# Antibody Fv variants against a ribbon-helix-helix protein

The target is a ribbon-helix-helix domain-containing protein from the Rhizobium/Agrobacterium group.

Target sequence: MEEHFPNQRDEPLTSEDLSVCNHVLDDLCARMGITDNETVARLASIIIELYRQGVHEPEQLKLLAGATRDDPDA

Starting Fv, with VH and VL each numbered sequentially: VH: QVQLVQSGAEVKKPGASVKVSCKASGYTFTDHKINWMRQAPGQGLEWMGWIFPGNGFATYADKFQGRVTFTLDTSISTAYMELSRLRSDDTAVYYCARVDSDTYGFAYWGQGTLVTVSS VL: DVVMTQSPLSLPVTLGQPASISCRSSQSVLNPLSLERFHWYLQKPGQSPQLLIYLVSNRLSGVPDRFSGSGSGTDFTLKISRVEAEDVGVYYCMQKYGTTYTFGQGTKLEIK

The two are predicted to dock like this:
């Protein structure tokens, strides 16, 4: 039996959603000492993907995005 | 109420160093970067870099790499900018500033510190 | 490196007339999170710079509605619909790219 759930990954992110993701990005870059533009862009992509998967809490986003970046094969 | 208060004006000779302080209040000092800018007389604003008080990590604009150092005293919520091997073209007003979380812009500026480098 | 080019660099304006300042970036300010971190600052004579317009088009609280910002990508504009004496000063655009910031050269607005 297949369960149908709304696919939140297809919905446009609101300005409030983007603000959460941008705060997380800025905080992680500061805490991790990230200044390389390629690394910043990759971390931004990880954060937005986690957000679209339903991870909306800033502290949880920071934890998961930080761990994903530290383990590039994850 | 966020405030950034800087140390007073300095007069230095070429080859010396200068250390400008920026005392923060009205927020958790370790949660926000301190950015440094300068402005030579009659010239535009120039970003020098930032330091994060949460861990002491700093980055510098390429032009200043090797001559500028940012430091902290978190016990008194103070950031410092030290510029070494001063030249006459380092004469400028130096500013500290903080980004505002809601606007992403520099909403909070220190009053500026004039550093004059002359023989 | 990002270069920000403002024009004009000097802007004499008659009181009550409109003014327009252009800023062009050598690189797009967009990031994967689709938030344009582009801002305008005003530095009045003898003062520290003050944030005027944030995120391209939003007026900071207390900024009169005669100020408006617009643009996207690499081309941005600040407009003043009716210049007043208190608007005198130097206007700077600024962009964040990655973890660094770049200012334009400044536009000095004067009353002629």
């Amino acid at each position: 039996m297949e369960e149908h759930f709304p696919n939140q990954r297809d919905e446009p992110l609101t300005s409030e959603d983007l603000s959460v993701c941008n705060h997380v990005l800025d905080d992680l870059c500061a805490r991790m000492g990230i200044t390389d533009n390629e690394t910043v862009a990759r971390l931004a992509s990880i954060i937005i993907e986690l957000y679209r998967q339903g991870v909306h809490e800033p502290e949880q986003l920071k934890l998961l995005a930080g761990a994903t970046r530290d383990d590039p094969d994850a | 109420q966020v405030q950034l208060v800087q140390s007073g004006a300095e007069v230095k000779k070429p080859g010396a160093s200068v250390k400008v302080s920026c005392k923060a209040s009205g927020y958790t000092f370790t949660d926000h970067k301190i950015n440094w800018m300068r402005q030579a007389p009659g010239q535009g604003l120039e970003w020098m870099g930032w330091i994060f008080p949460g861990n002491g990590f700093a980055t510098y604009a390429d032009k200043f790499q090797g001559r500028v150092t940012f430091t902290l005293d978190t016990s008194i919520s103070t950031a410092y900018m030290e510029l070494s091997r001063l030249r006459s073209d380092d004469t400028a007003v130096y500013y500290c500033a903080r980004v505002d979380s809601d606007t992403y812009g520099f909403a909070y500026w220190g009053q500026g510190t004039l550093v004059t480098v002359s023989s | 490196d990002v270069v920000m080019t403002q024009s004009p660099l000097s802007l004499p304006v008659t009181l009550g007339q409109p003014a327009s300042i252009s800023c062009r970036s050598s690189q797009s300010v967009l990031n994967p999170l689709s938030l344009e971190r582009f801002h305008w600052y005003l530095q009045k004579p003898g003062q520290s710079p003050q944030l005027l317009i944030y995120l391209v088009s939003n007026r900071l609280s207390g900024v009169p509605d005669r100020f408006s910002g617009s643009g996207s990508g690499t081309d941005f504009t600040l407009k003043i619909s009716r210049v007043e004496a208190e608007d005198v000063g130097v206007y700077y655009c600024m962009q964040k790219y990655g973890t660094t910031y770049t200012f334009g050269q400044g536009t000095k607005l004067e009353i002629k």

All structures and binding effects described here are computed predictions, not experimental measurements.

## The VH loops and VL CDR1

The first candidate carries VH Y104->R in CDR3, replacing a tyrosine that hydrogen-bonds to target S19 and H23 and rests against N22 and H23. It scores far below the parent sequence and cannot be placed reliably on the target. Arginine probably cannot reproduce the ring's combination of flat packing and hydrogen bonding along this helix.

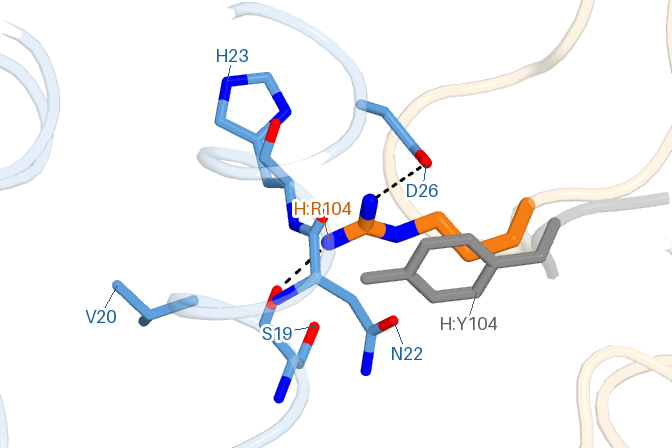
VH Y104->R beside target S19, V20, N22, H23 and D26, with the old side chain gray, the new one orange and target residues blue. These views use one predicted model apiece and draw its polar contacts as dashes; only those that persist from model to model count as bonds in the text.

In CDR2, VH F52->E replaces a ring lying against target A30 and R31. This candidate underperforms heavily in silico, and its binding geometry is uncertain. Despite the nearby arginine, the site seems to favor nonpolar packing over a complementary charge.

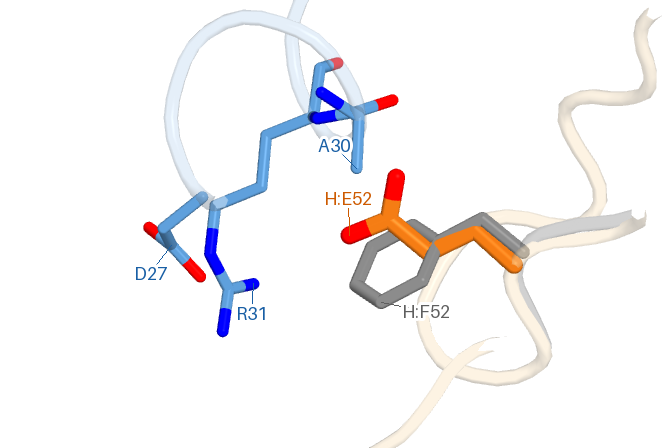
VH F52->E, overlaid on the parent's pose, with target D27, A30 and R31.

VL L35->I alters a CDR1 residue that contacts target N22. The candidate scores about level with the parent sequence, so leucine stays. Isoleucine keeps that contact and also reaches target L18, suggesting that either branched shape fits.

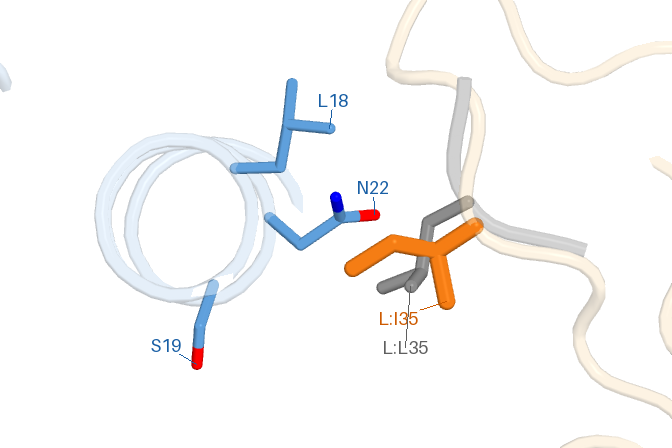
VL L35->I near target L18, S19 and N22.

VH F57->Y adds a hydroxyl to the CDR2 ring that covers target loop residues G33 and T35. The result scores below the parent sequence. No dependable model of the complex emerges, but the hydroxyl may be hard to accommodate against the loop.

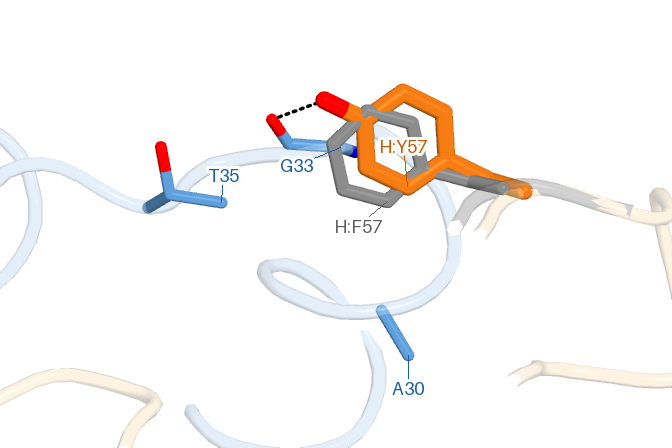
VH F57->Y with target A30, G33 and T35.

VH F52->Y makes the same change to the ring over target A30 and R31. It also underperforms in silico, leaving the new contacts unresolved. Aromatic character alone appears insufficient, perhaps because the site disfavors a polar tip.

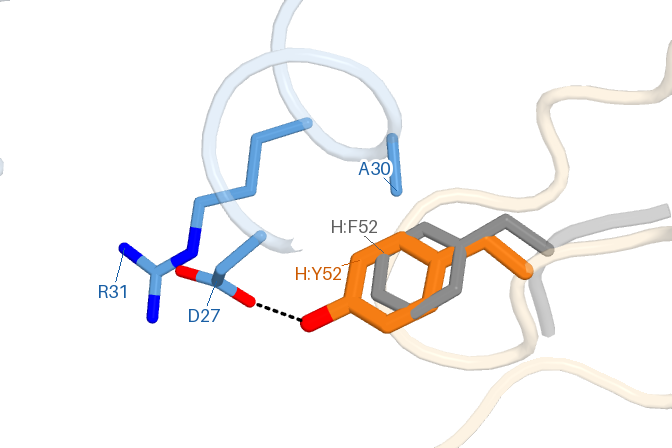
VH F52->Y beside target D27, A30 and R31.

## VH CDR3 and the rim of VL CDR1

VH S101->Y enlarges a CDR3 residue whose backbone hydrogen-bonds to target H23. The candidate far outperforms the parent sequence in silico and takes its place. Tyrosine lies against target H23 and D26, while the backbone bond and a contact between VL Y97 and target N37 disappear. Broader coverage of the helix probably outweighs those losses.

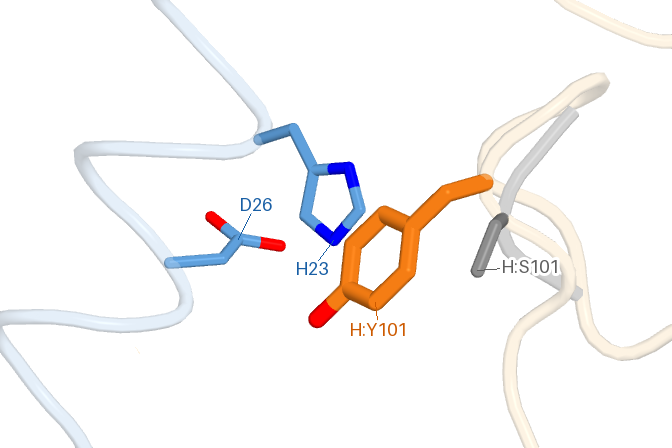
VH S101->Y with target H23 and D26.

VH Y101->L then exchanges that ring, which meets target H23 and D26, for an aliphatic group. It scores far below the new parent sequence, with no trustworthy placement on the target. Hydrophobic bulk alone seems a poor match for these polar neighbors.

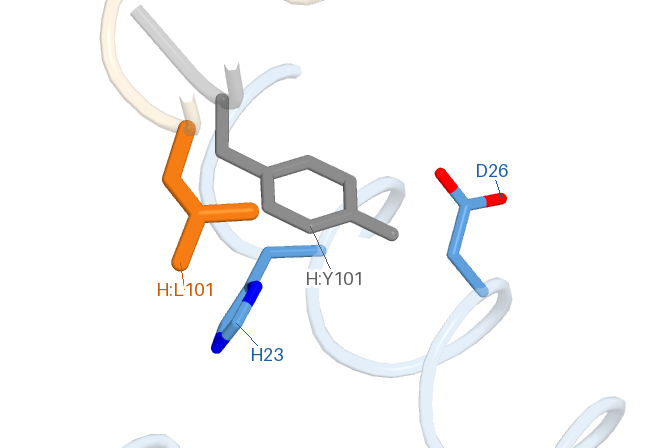
VH Y101->L next to target H23 and D26.

In CDR1, VL S34->G removes a side chain at a position that only grazes target L18. This candidate scores above the parent sequence, and the substitution is carried forward. Glycine makes equally little contact, so the contacts do not explain the gain; extra backbone freedom may help the loop settle.

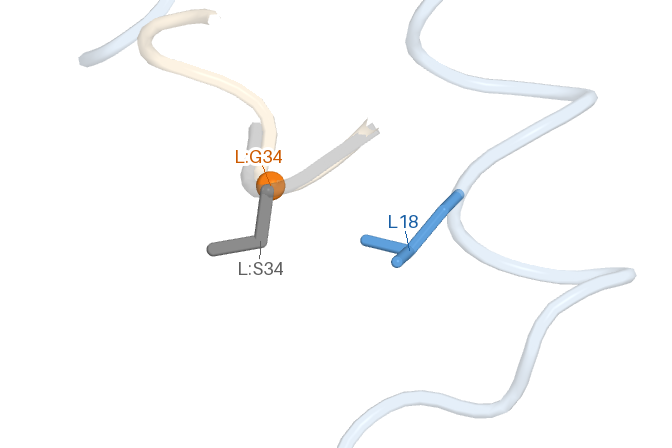
VL S34->G near target L18.

## The target loop and the H23–D26 helix face

VH F57->K puts a flexible, charged chain in place of the ring on target G33 and T35. The candidate underperforms by a wide margin in silico. Lysine merely brushes target A30 through G33, although VL T99 gains a hydrogen bond to the target T35 backbone. Together with the tyrosine result, this suggests that the loop prefers a wholly nonpolar ring.

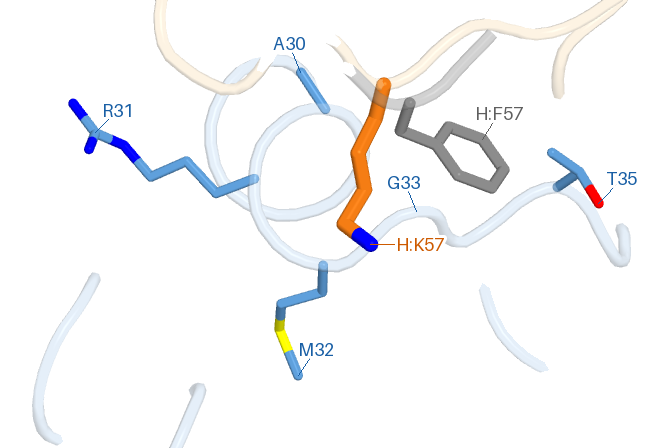
VH F57->K with target A30, R31, M32, G33 and T35.

VH Y101->V shortens the tyrosine, which in the current parent sequence hydrogen-bonds to target D26 as well as resting on H23 and D26. Valine scores below tyrosine. It retains only marginal contact with H23, probably lacking both the reach and the polarity for this surface.

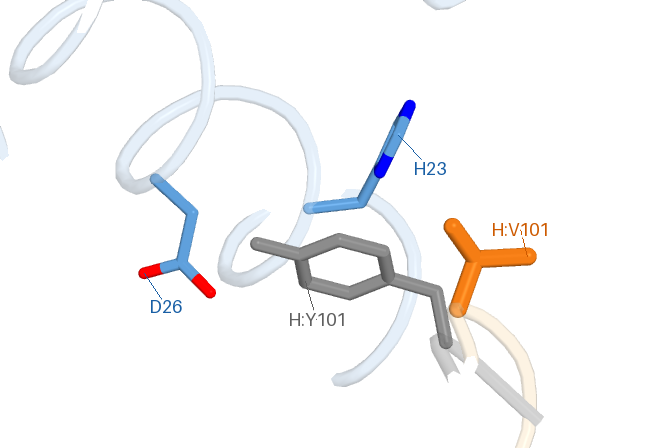
VH Y101->V beside target H23 and D26.

In CDR3, VL T99->W introduces a large ring where threonine lightly touches target C29, I34, T35 and V40. It underperforms the parent sequence in silico. Tryptophan presses against T35 and hydrogen-bonds to its backbone, so the contacts leave the decline unexplained; its bulk may carry a cost.

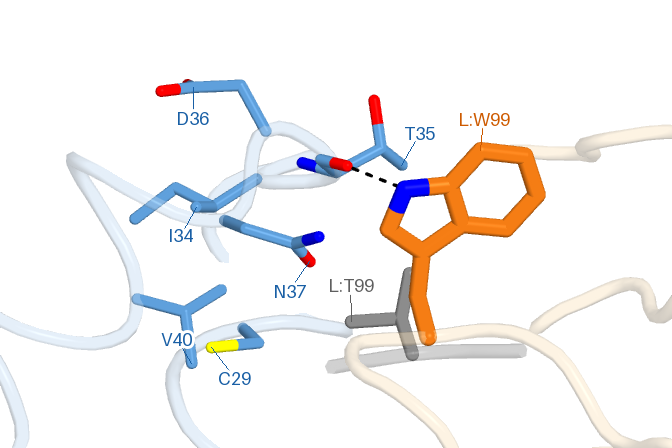
VL T99->W among target C29, I34, T35, D36, N37 and V40.

VL R37->Y replaces the CDR1 arginine that forms a salt bridge with target D26. The candidate scores below the parent sequence. Tyrosine scarcely reaches target N22, VH Y101 loses its hold on D26, and VH W50 leaves target A30. A new salt bridge from VH K33 to D26 and contact between VL L35 and target L18 do not compensate, suggesting that arginine also helps organize its neighbors.

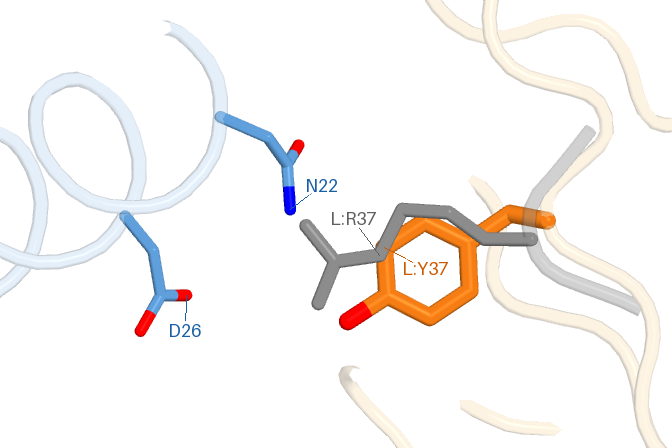
VL R37->Y with target N22 and D26.

VH Y101->S restores the starting residue in place of the ring that engages target H23 and D26. The reversion underperforms in silico. Serine hardly meets H23, and VH W50 again loses target A30, consistent with a need for a longer side chain here.

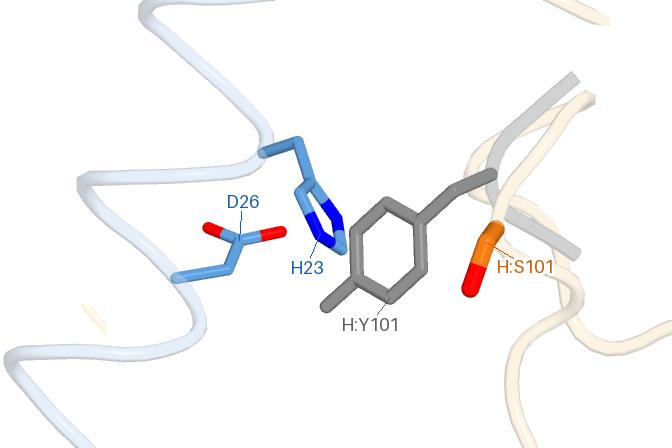
VH Y101->S near target H23 and D26.

## Contacts across the target helices

VH F52->N places a small amide where phenylalanine sits against target A30 and R31. It scores far below the parent sequence and yields no reliable bound arrangement. All three replacements tried here add polarity and fare worse, which points to a preference for a nonpolar ring.

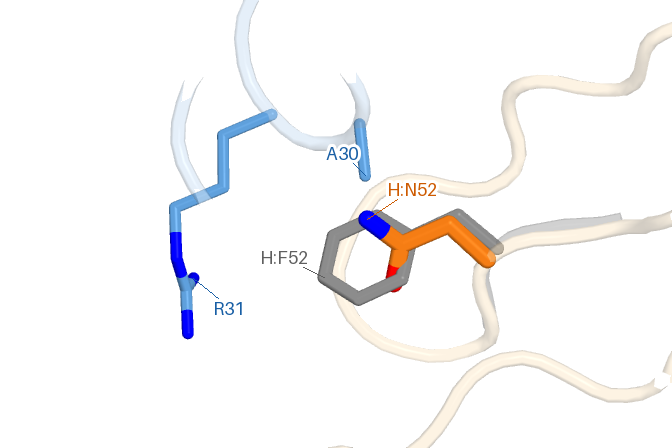
VH F52->N, superimposed on the parent's pose, with target A30 and R31.

VL N31->F replaces a CDR1 asparagine that hydrogen-bonds to target N22. The candidate outperforms the parent sequence in silico and succeeds it. Phenylalanine gives up the bond and settles against target N37 and A41, while VL P32 trades contact with target A41 for L25. The added nonpolar packing is plausibly worth more than the lost hydrogen bond.

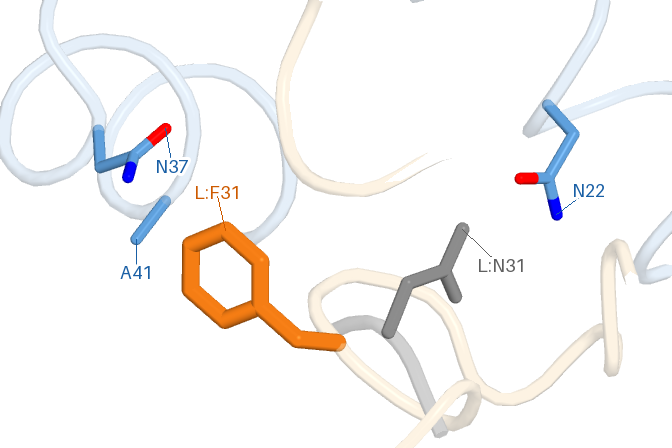
VL N31->F beside target N22, N37 and A41.

VH Y101->Q substitutes a long amide for the ring that contacts target H23 and hydrogen-bonds to D26. It scores on a par with the parent sequence, which keeps its tyrosine. Glutamine lies against H23 and bonds to it through its own backbone, but leaves D26. VL R37 gains a hydrogen bond to target N22, VH Y104 shifts a bond from the backbone of target H23 to its side chain, and VH K33 loses target A30. These exchanges may balance, implying that length and a polar end matter more here than aromaticity.

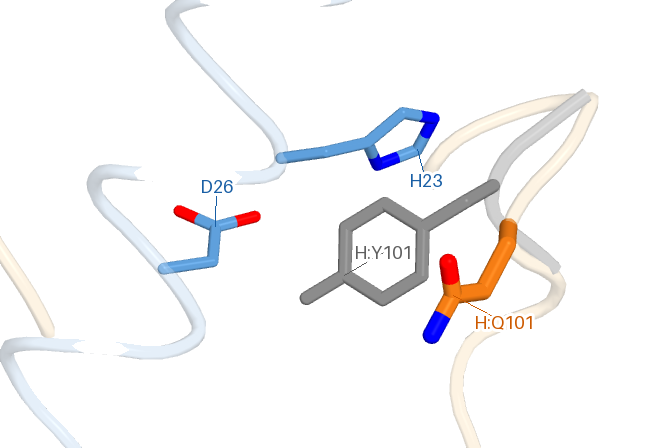
VH Y101->Q with target H23 and D26.

## The interface as a whole

The best design combines VH S101->Y, VL S34->G and VL N31->F. It scores far above the starting Fv, and its interface is predicted with confidence.

Final sequence: VH: QVQLVQSGAEVKKPGASVKVSCKASGYTFTDHKINWMRQAPGQGLEWMGWIFPGNGFATYADKFQGRVTFTLDTSISTAYMELSRLRSDDTAVYYCARVDYDTYGFAYWGQGTLVTVSS VL: DVVMTQSPLSLPVTLGQPASISCRSSQSVLFPLGLERFHWYLQKPGQSPQLLIYLVSNRLSGVPDRFSGSGSGTDFTLKISRVEAEDVGVYYCMQKYGTTYTFGQGTKLEIK

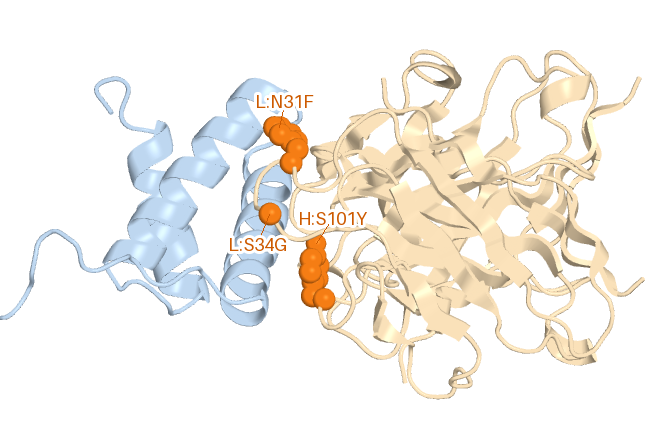
The whole final complex, with the target pale blue, the binder pale orange and side chains that differ from the start as orange spheres.

Along the target's polar helix face from S19 to D26, the predictions favor tyrosine at VH 104 and a long, polar-ended residue, tyrosine or glutamine, at VH 101. VL R37 and VL K96 supply positive charge opposite target D26, though only R37 is varied here. Over target A30 to T35, phenylalanine is preferred at both VH 52 and VH 57. In VL CDR1, the predictions favor phenylalanine at 31 and glycine at 34, around the unvaried nonpolar contacts of VL P32 and L33, and accept leucine or isoleucine at 35.

For predicted binding, the changes to avoid are polar or charged groups at VH 52 and 57, even a single hydroxyl, and short or purely aliphatic side chains at VH 101. Arginine at VH 104, tyrosine at VL 37 and tryptophan at VL 99 are also disfavored.